Researcher: The target is aldose 1-epimerase from Hyphomicrobiales, possibly just one domain of it, and the binder is a 78-residue minibinder.

Target: MSGQPLPFGIGFHPWFPRNAGTRLQFRATEVWLEDREHLPTGRRKLCEVPDWNFDQGRVLPDQWINNAFGGWAGEAVIMQGEGAVSVRISASDNLAYALIYSPDAKADFFCFEPVSHPVDAHNLVGRPGLKILEDGQELTGSMSLEWEETNGTR

Starting design: MRLALRRDGTRSTLPIFLRLRRRRAADGRPLVARINVRLAADGEVDVEPRAPFVRARFTLSVDPDGTVRLDIELDDDD

How does the binder sit?

Modeller: Every structure and outcome here is computed, with a model's interface score standing in for binding measurements. The binder pairs its strands with the target's through backbone hydrogen bonds. Its second strand, including Ser12 to Arg22, follows the target from Trp147 back to Gly136. Its third, including Leu31 to Leu39, follows the target's Gly9 to Trp15. Hydrophobic binder side chains meet the target's Phe8, Ile10, Phe12 and Phe16.

Researcher: The first step is L74Y. The binder's Leu74, on its sixth strand, rests against the target's Phe8. What happens?

Modeller: Predicted binding is about the same, so the start remains the running best. The binder adopts another pose, in which Tyr74 has no lasting contact, so this says little about tyrosine at the original site.

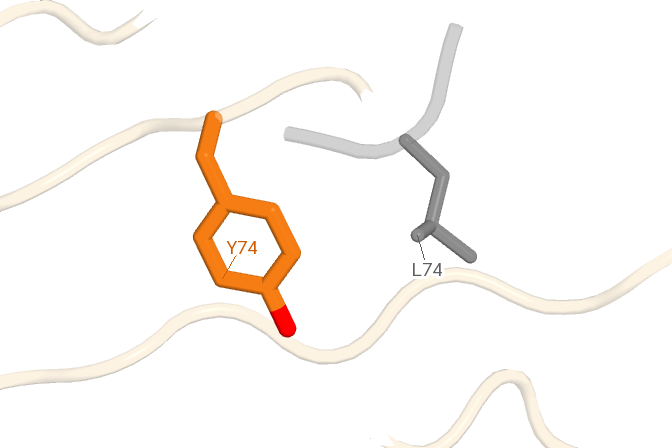
L74Y with the old binder laid onto the new pose, old side chain gray and new orange; target residues, blue in these close-ups, are too distant to appear. Dashes in these pictures mark polar contacts in a single prediction; the text follows the consensus of the predictions, so the two can differ.

Researcher: And I16Y? Ile16, on the second strand, touches the target's Phe12 and pairs with the backbone of its Met143.

Modeller: The score is essentially level, and the edit is dropped. The pose changes again, and Tyr16 finds no steady partner. Similar scores can hide different arrangements.

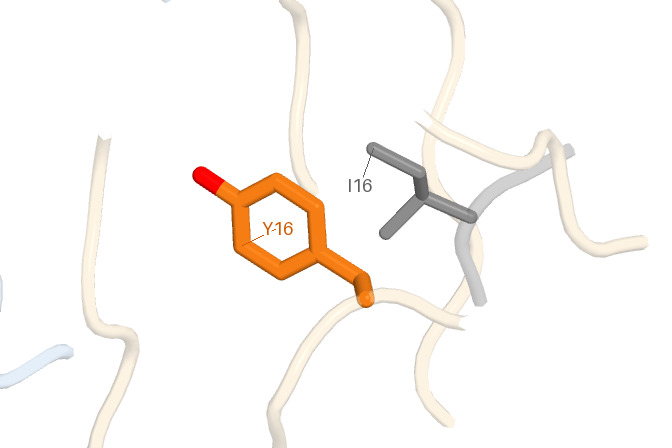
I16Y with the old binder laid onto the new pose and no target residue near enough to draw.

Researcher: Next come S12D, L14E, R23K and A41L together. Ser12 and Leu14 pair with the target's Trp147 and Leu145 backbones. In the loops, Arg23 grazes the target's Asp135, while Ala41 touches its Pro17 and Ala84 and pairs with its Val85.

Modeller: This is a far poorer predicted binder, and the model cannot place it reliably. Acids beside hydrophobic target residues may be costly, as may extra bulk at position 41, but the edits cannot be separated.

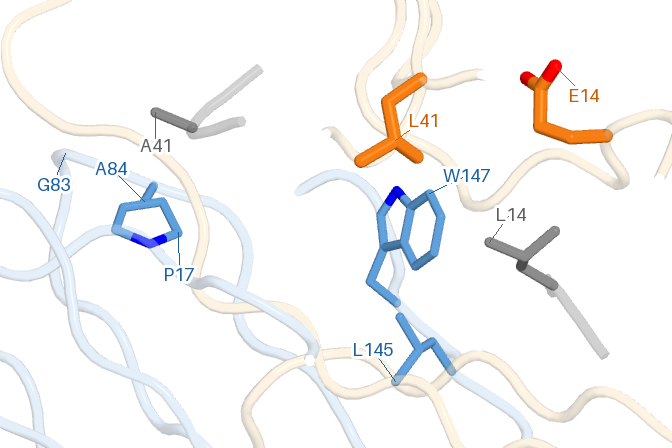
A41L and L14E laid onto the earlier pose, with the target's Pro17, Gly83, Ala84, Leu145 and Trp147.

Researcher: What about R21Y? Arg21, on the second strand, only brushes the target's Gly136, Gln137 and Glu138.

Modeller: Expected affinity hardly moves, so the start stays. The binder settles differently, with Tyr21 making no consistent contact.

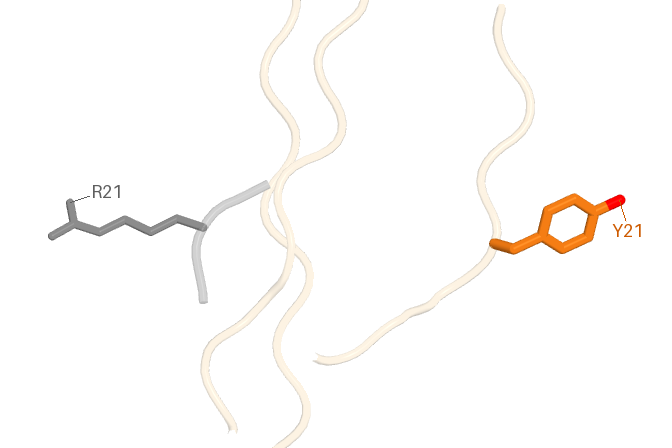
R21Y with the old binder laid onto the new pose and no target residue in range.

Researcher: Now A41E alone, replacing the loop alanine beside the target's Pro17, Ala84 and Val85.

Modeller: It is expected to reduce affinity, and no dependable pose emerges. That mostly nonpolar corner probably suits a small side chain better than a longer, charged one.

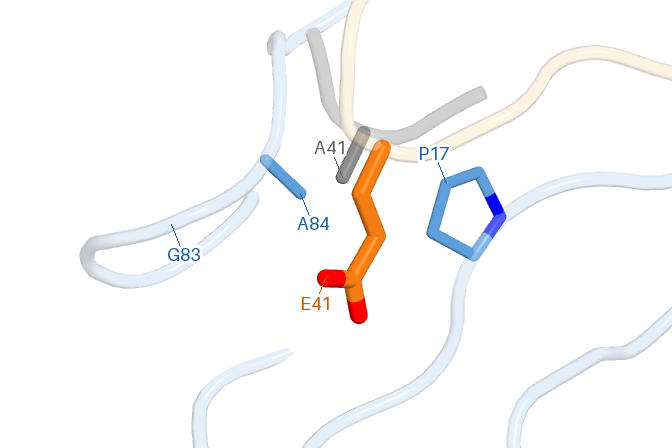
A41E beside the target's Pro17, Gly83 and Ala84.

Researcher: Take R11V, L18R, R23H and P30V. On the second strand, Arg11 skims the target's Trp147, and Leu18 touches its Phe12 and pairs with its Gly141. Arg23 grazes the target's Asp135, and loop residue Pro30 meets its Pro7 and His122.

Modeller: The score is much the same, and none is kept. In a different pose, Val30 forms a backbone hydrogen bond with the target's Trp147, while the other new residues lack steady contacts. The rearrangement may mask what arginine would cost beside the target's Phe12.

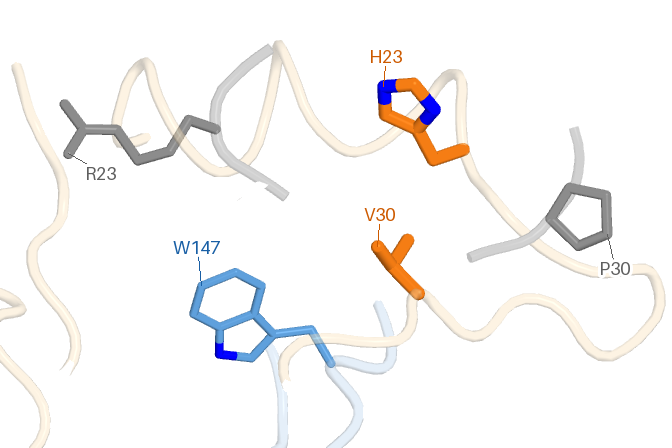
P30V and R23H with the old binder laid onto the new pose, showing the target's Trp147.

Researcher: Then L18P, R19K, P30R and L31A? Leu18 and Pro30 sit as before. Arg19 lies against the target's Thr140 and salt-bridges its Glu138. Leu31, on the third strand, touches the target's Phe8 and pairs with its Gly9.

Modeller: Predicted binding is about equal, and the start holds. The pose differs, and none of the new residues keeps a contact. Proline lacks the amide hydrogen used in strand pairing, which might encourage rearrangement, but the contacts don't explain the level outcome.

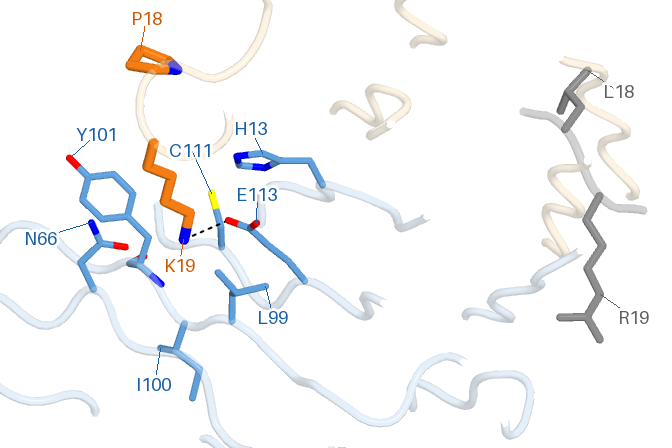
R19K and L18P with the old binder laid onto the new pose, near target residues including His13, Asn66, Tyr101 and Glu113.

Researcher: How does T10Y fare? The binder's Thr10 is in a loop, with no regular target contact.

Modeller: It makes no real difference to the score and is not kept. Tyr10 finds no partner either, so the ring seems to add nothing.

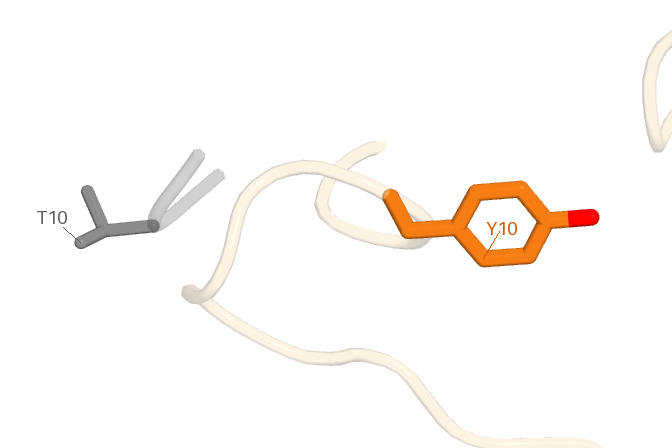
T10Y with the old binder laid onto the new pose and no target residue close enough to show.

Researcher: Consider L20R, R21S, R23K and I35L. Leu20 touches the target's Phe8 and Ile10 and pairs with its Leu139. Arg21 and Arg23 make only glancing contacts. Ile35, on the third strand, meets the target's Phe12 and pairs with its His13.

Modeller: The variant is predicted to bind more weakly, and its placement is uncertain. Putting a charge into the hydrophobic patch at position 20 is a plausible cause, though it isn't isolated.

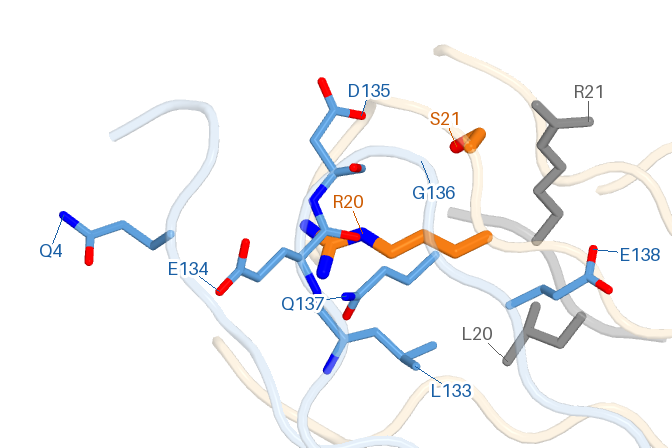
L20R and R21S laid onto the earlier pose, with the target's Gln4 and Leu133 through Glu138.

Researcher: And S12W, I16S, R24N and N36S? Ser12 pairs with the target's Trp147, and Ile16 touches its Phe12. Arg24's loop backbone hydrogen-bonds to the target's Asp135, and Asn36, on the third strand, grazes its His13.

Modeller: That set is inferior by the score, with no trustworthy pose. Serine at 16 would cover less of the target's Phe12, but any of the edits could contribute. The start is still the running best.

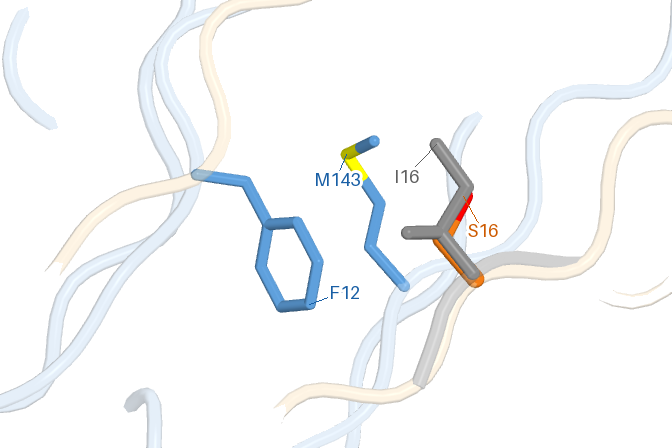
I16S beside the target's Phe12 and Met143.

Researcher: Next is P15E. The binder's Pro15 sits within the second strand, in faint contact with the target's Met143 and Ser144.

Modeller: This is predicted to bind far more tightly and becomes the running best. Glu15 rests against the target's Ser144. The binder's Arg22 gains contact with the target's Glu134, and its Leu39 with the target's Val85, although Leu20 and Arg24 lose their links to the target's Ile10 and Asp135. Glu15 forms no salt bridge, so the likelier reason is that removing proline lets the strand pair more regularly.

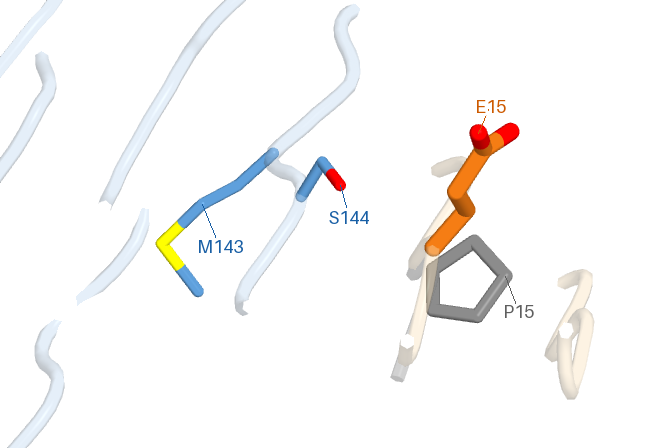
P15E beside the target's Met143 and Ser144.

Researcher: With Glu15 carried forward, what does V37Y do? Val37, on the third strand, pairs with the target's His13 and Trp15 and touches its Pro14 and Met143.

Modeller: It gives a poorer predicted binder and is dropped. The pose shifts and Tyr37 has no stable contact. The binder's second strand and the preceding loop gain some contacts, but Leu31, Val32 and Arg34 lose links to the target's Gly9, His117 and Glu113. The ring probably doesn't fit where valine does, loosening the third strand.

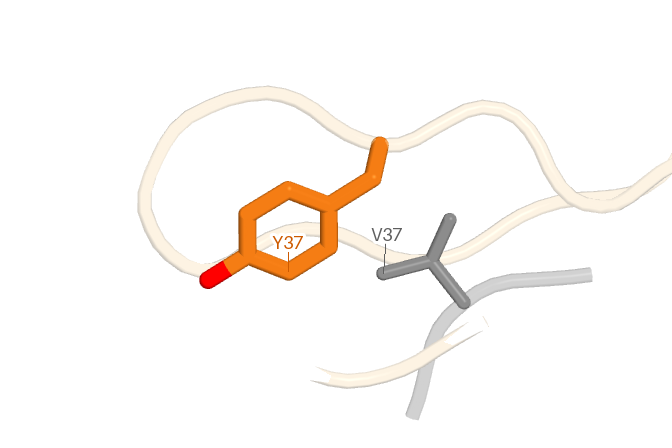
V37Y with the old binder laid onto the new pose and no target residue nearby.

Researcher: Now L14F, L18Q, A33I and R34H. Leu14 touches the target's Trp147, and Leu18 its Ile10 and Phe12. On the third strand, Ala33 pairs with the target's Gly9 and Gly11, and Arg34 touches that Gly11 and salt-bridges the target's Glu113.

Modeller: They are expected to reduce affinity greatly, so none is kept. Yet Phe14, Gln18 and Ile33 retain the old contacts, and Gln18 adds a hydrogen bond to the target's Gly11 backbone. His34 reaches the target's Val115 but lacks the salt bridge. That loss, or a polar amide among hydrophobic residues, might matter, though no edit is isolated.

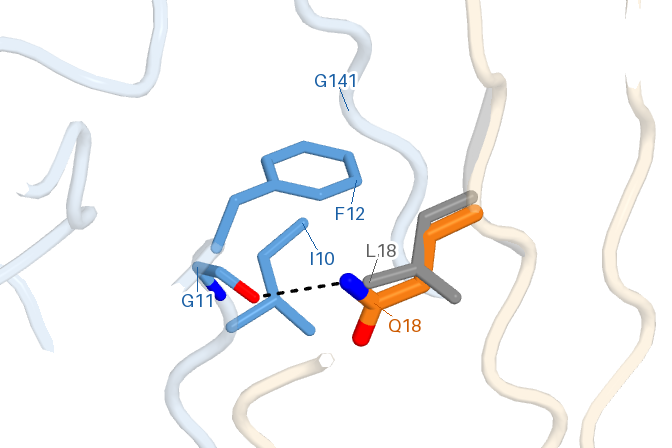
L18Q among the target's Ile10, Gly11, Phe12 and Gly141.

Researcher: What about R21M? In the running best, Arg21 lies against the target's Glu138 and forms a salt bridge with it.

Modeller: It is far inferior by the score, so arginine stays. Met21 only skims the target's Gln137 and Glu138. Contacts appear elsewhere, but methionine seemingly offers nothing to replace the lost interaction with that acid.

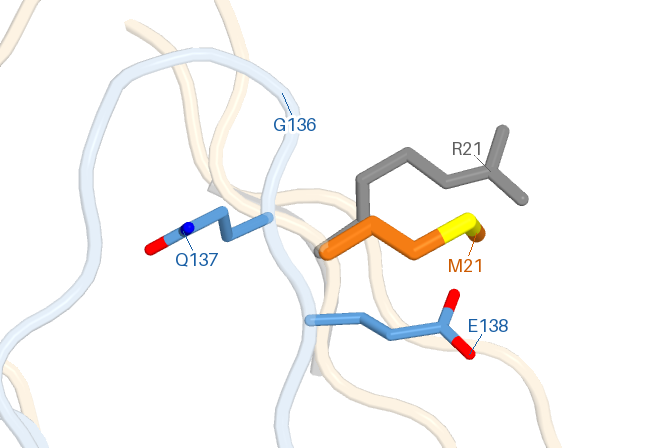
R21M near the target's Gly136, Gln137 and Glu138.

Researcher: Then L5I, R6Q, R7L and T13Y. In the opening loop, Leu5 touches the target's Trp147, Arg7 meets its Glu149, and Arg6 has no steady partner. Thr13, on the second strand, brushes the target's Ser144 to Glu146.

Modeller: This variant is predicted to bind more weakly and is set aside. The pose changes: Ile5 and Leu7 meet the target's Phe8, Gln6 meets its His122, and Tyr13 has no regular contact. A more hydrophobic loop may favor a competing, less effective arrangement.

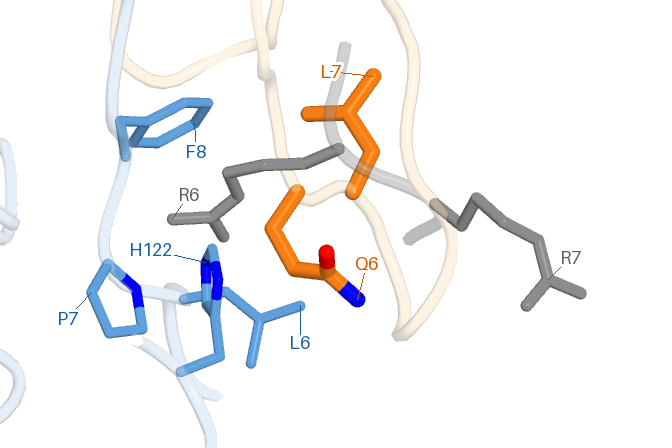
R7L and R6Q with the old binder laid onto the new pose, near the target's Leu6, Pro7, Phe8 and His122.

Researcher: How about F17Y, L18F, R21T and D27R? Phe17 touches the target's Ser142, Leu18 its Ile10 and Phe12, and Arg21 salt-bridges its Glu138. Loop residue Asp27 grazes the target's Gln4 and Leu6.

Modeller: This is a better predicted binder, and all these edits join the running best. Phe18 keeps leucine's contacts and also reaches the target's Leu95, Leu139, Thr140 and Gly141, perhaps filling the hydrophobic site more fully. Thr21 lies against the target's Gly136 and Glu138. Tyr17 still meets its Ser142, and Arg27 only brushes its Leu6. This step alone cannot divide the credit.

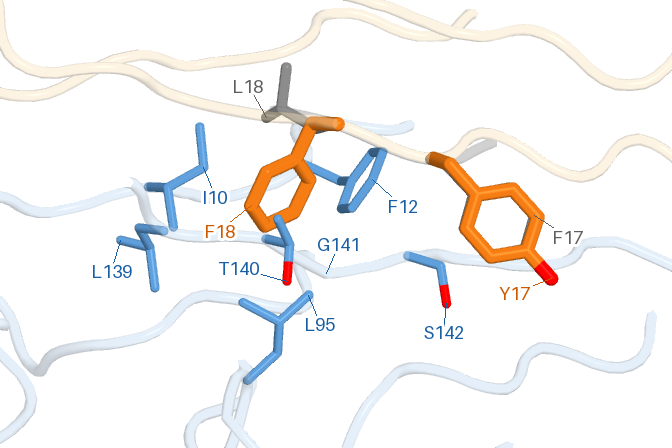
L18F and F17Y with the target's Ile10, Phe12, Leu95 and Leu139 through Ser142.

Researcher: And T21R, returning arginine to where threonine touches the target's Gly136 and Glu138?

Modeller: It is predicted to bind much more weakly, so threonine stays. Arg21 regains the salt bridge to the target's Glu138 but loses contact with its Gly136. This isolates Thr21 as important in this background. Its compact, beta-branched side chain may steady the strand while still offering a polar group, which methionine lacks. Tyrosine, tested in a different pose, is no direct comparison.

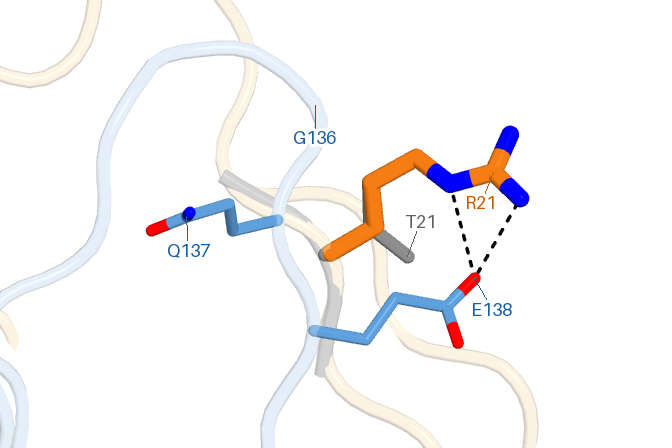
T21R beside the target's Gly136, Gln137 and Glu138.

Researcher: Which design is best overall?

Modeller: The one carrying P15E, F17Y, L18F, R21T and D27R. It is a far better predicted binder than the start, with a confidently modelled interface.

Final design: MRLALRRDGTRSTLEIYFRLTRRRAARGRPLVARINVRLAADGEVDVEPRAPFVRARFTLSVDPDGTVRLDIELDDDD

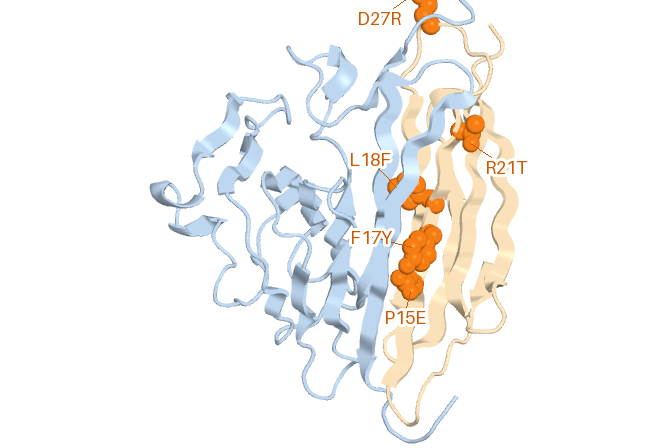
The final complex, target pale blue and binder pale orange, with side chains that differ from the start as orange spheres.

Researcher: So what does this target want from a binder?

Modeller: The predictions favor continuous backbone pairing along the binder's second and third strands, without proline at position 15. They favor hydrophobic binder residues at 16, 18 and 35 against the target's Phe12, at 20 and 31 against its Phe8, and at 14 and 39 against its Trp147. Phenylalanine at 18 makes broad contact, though its own benefit is not isolated. On the polar side, the best design has threonine at 21, Arg22 hydrogen-bonding to the target's Gln4 and Leu133 backbones, and Arg11 salt-bridging its Glu146.

They favor keeping valine at 37 and alanine at 41, and disfavor tyrosine and glutamate there, respectively. At 21, they disfavor methionine, and arginine in place of threonine despite its salt bridge. More tentatively, since the evidence comes from grouped edits, they argue against charged or polar side chains at the hydrophobic positions.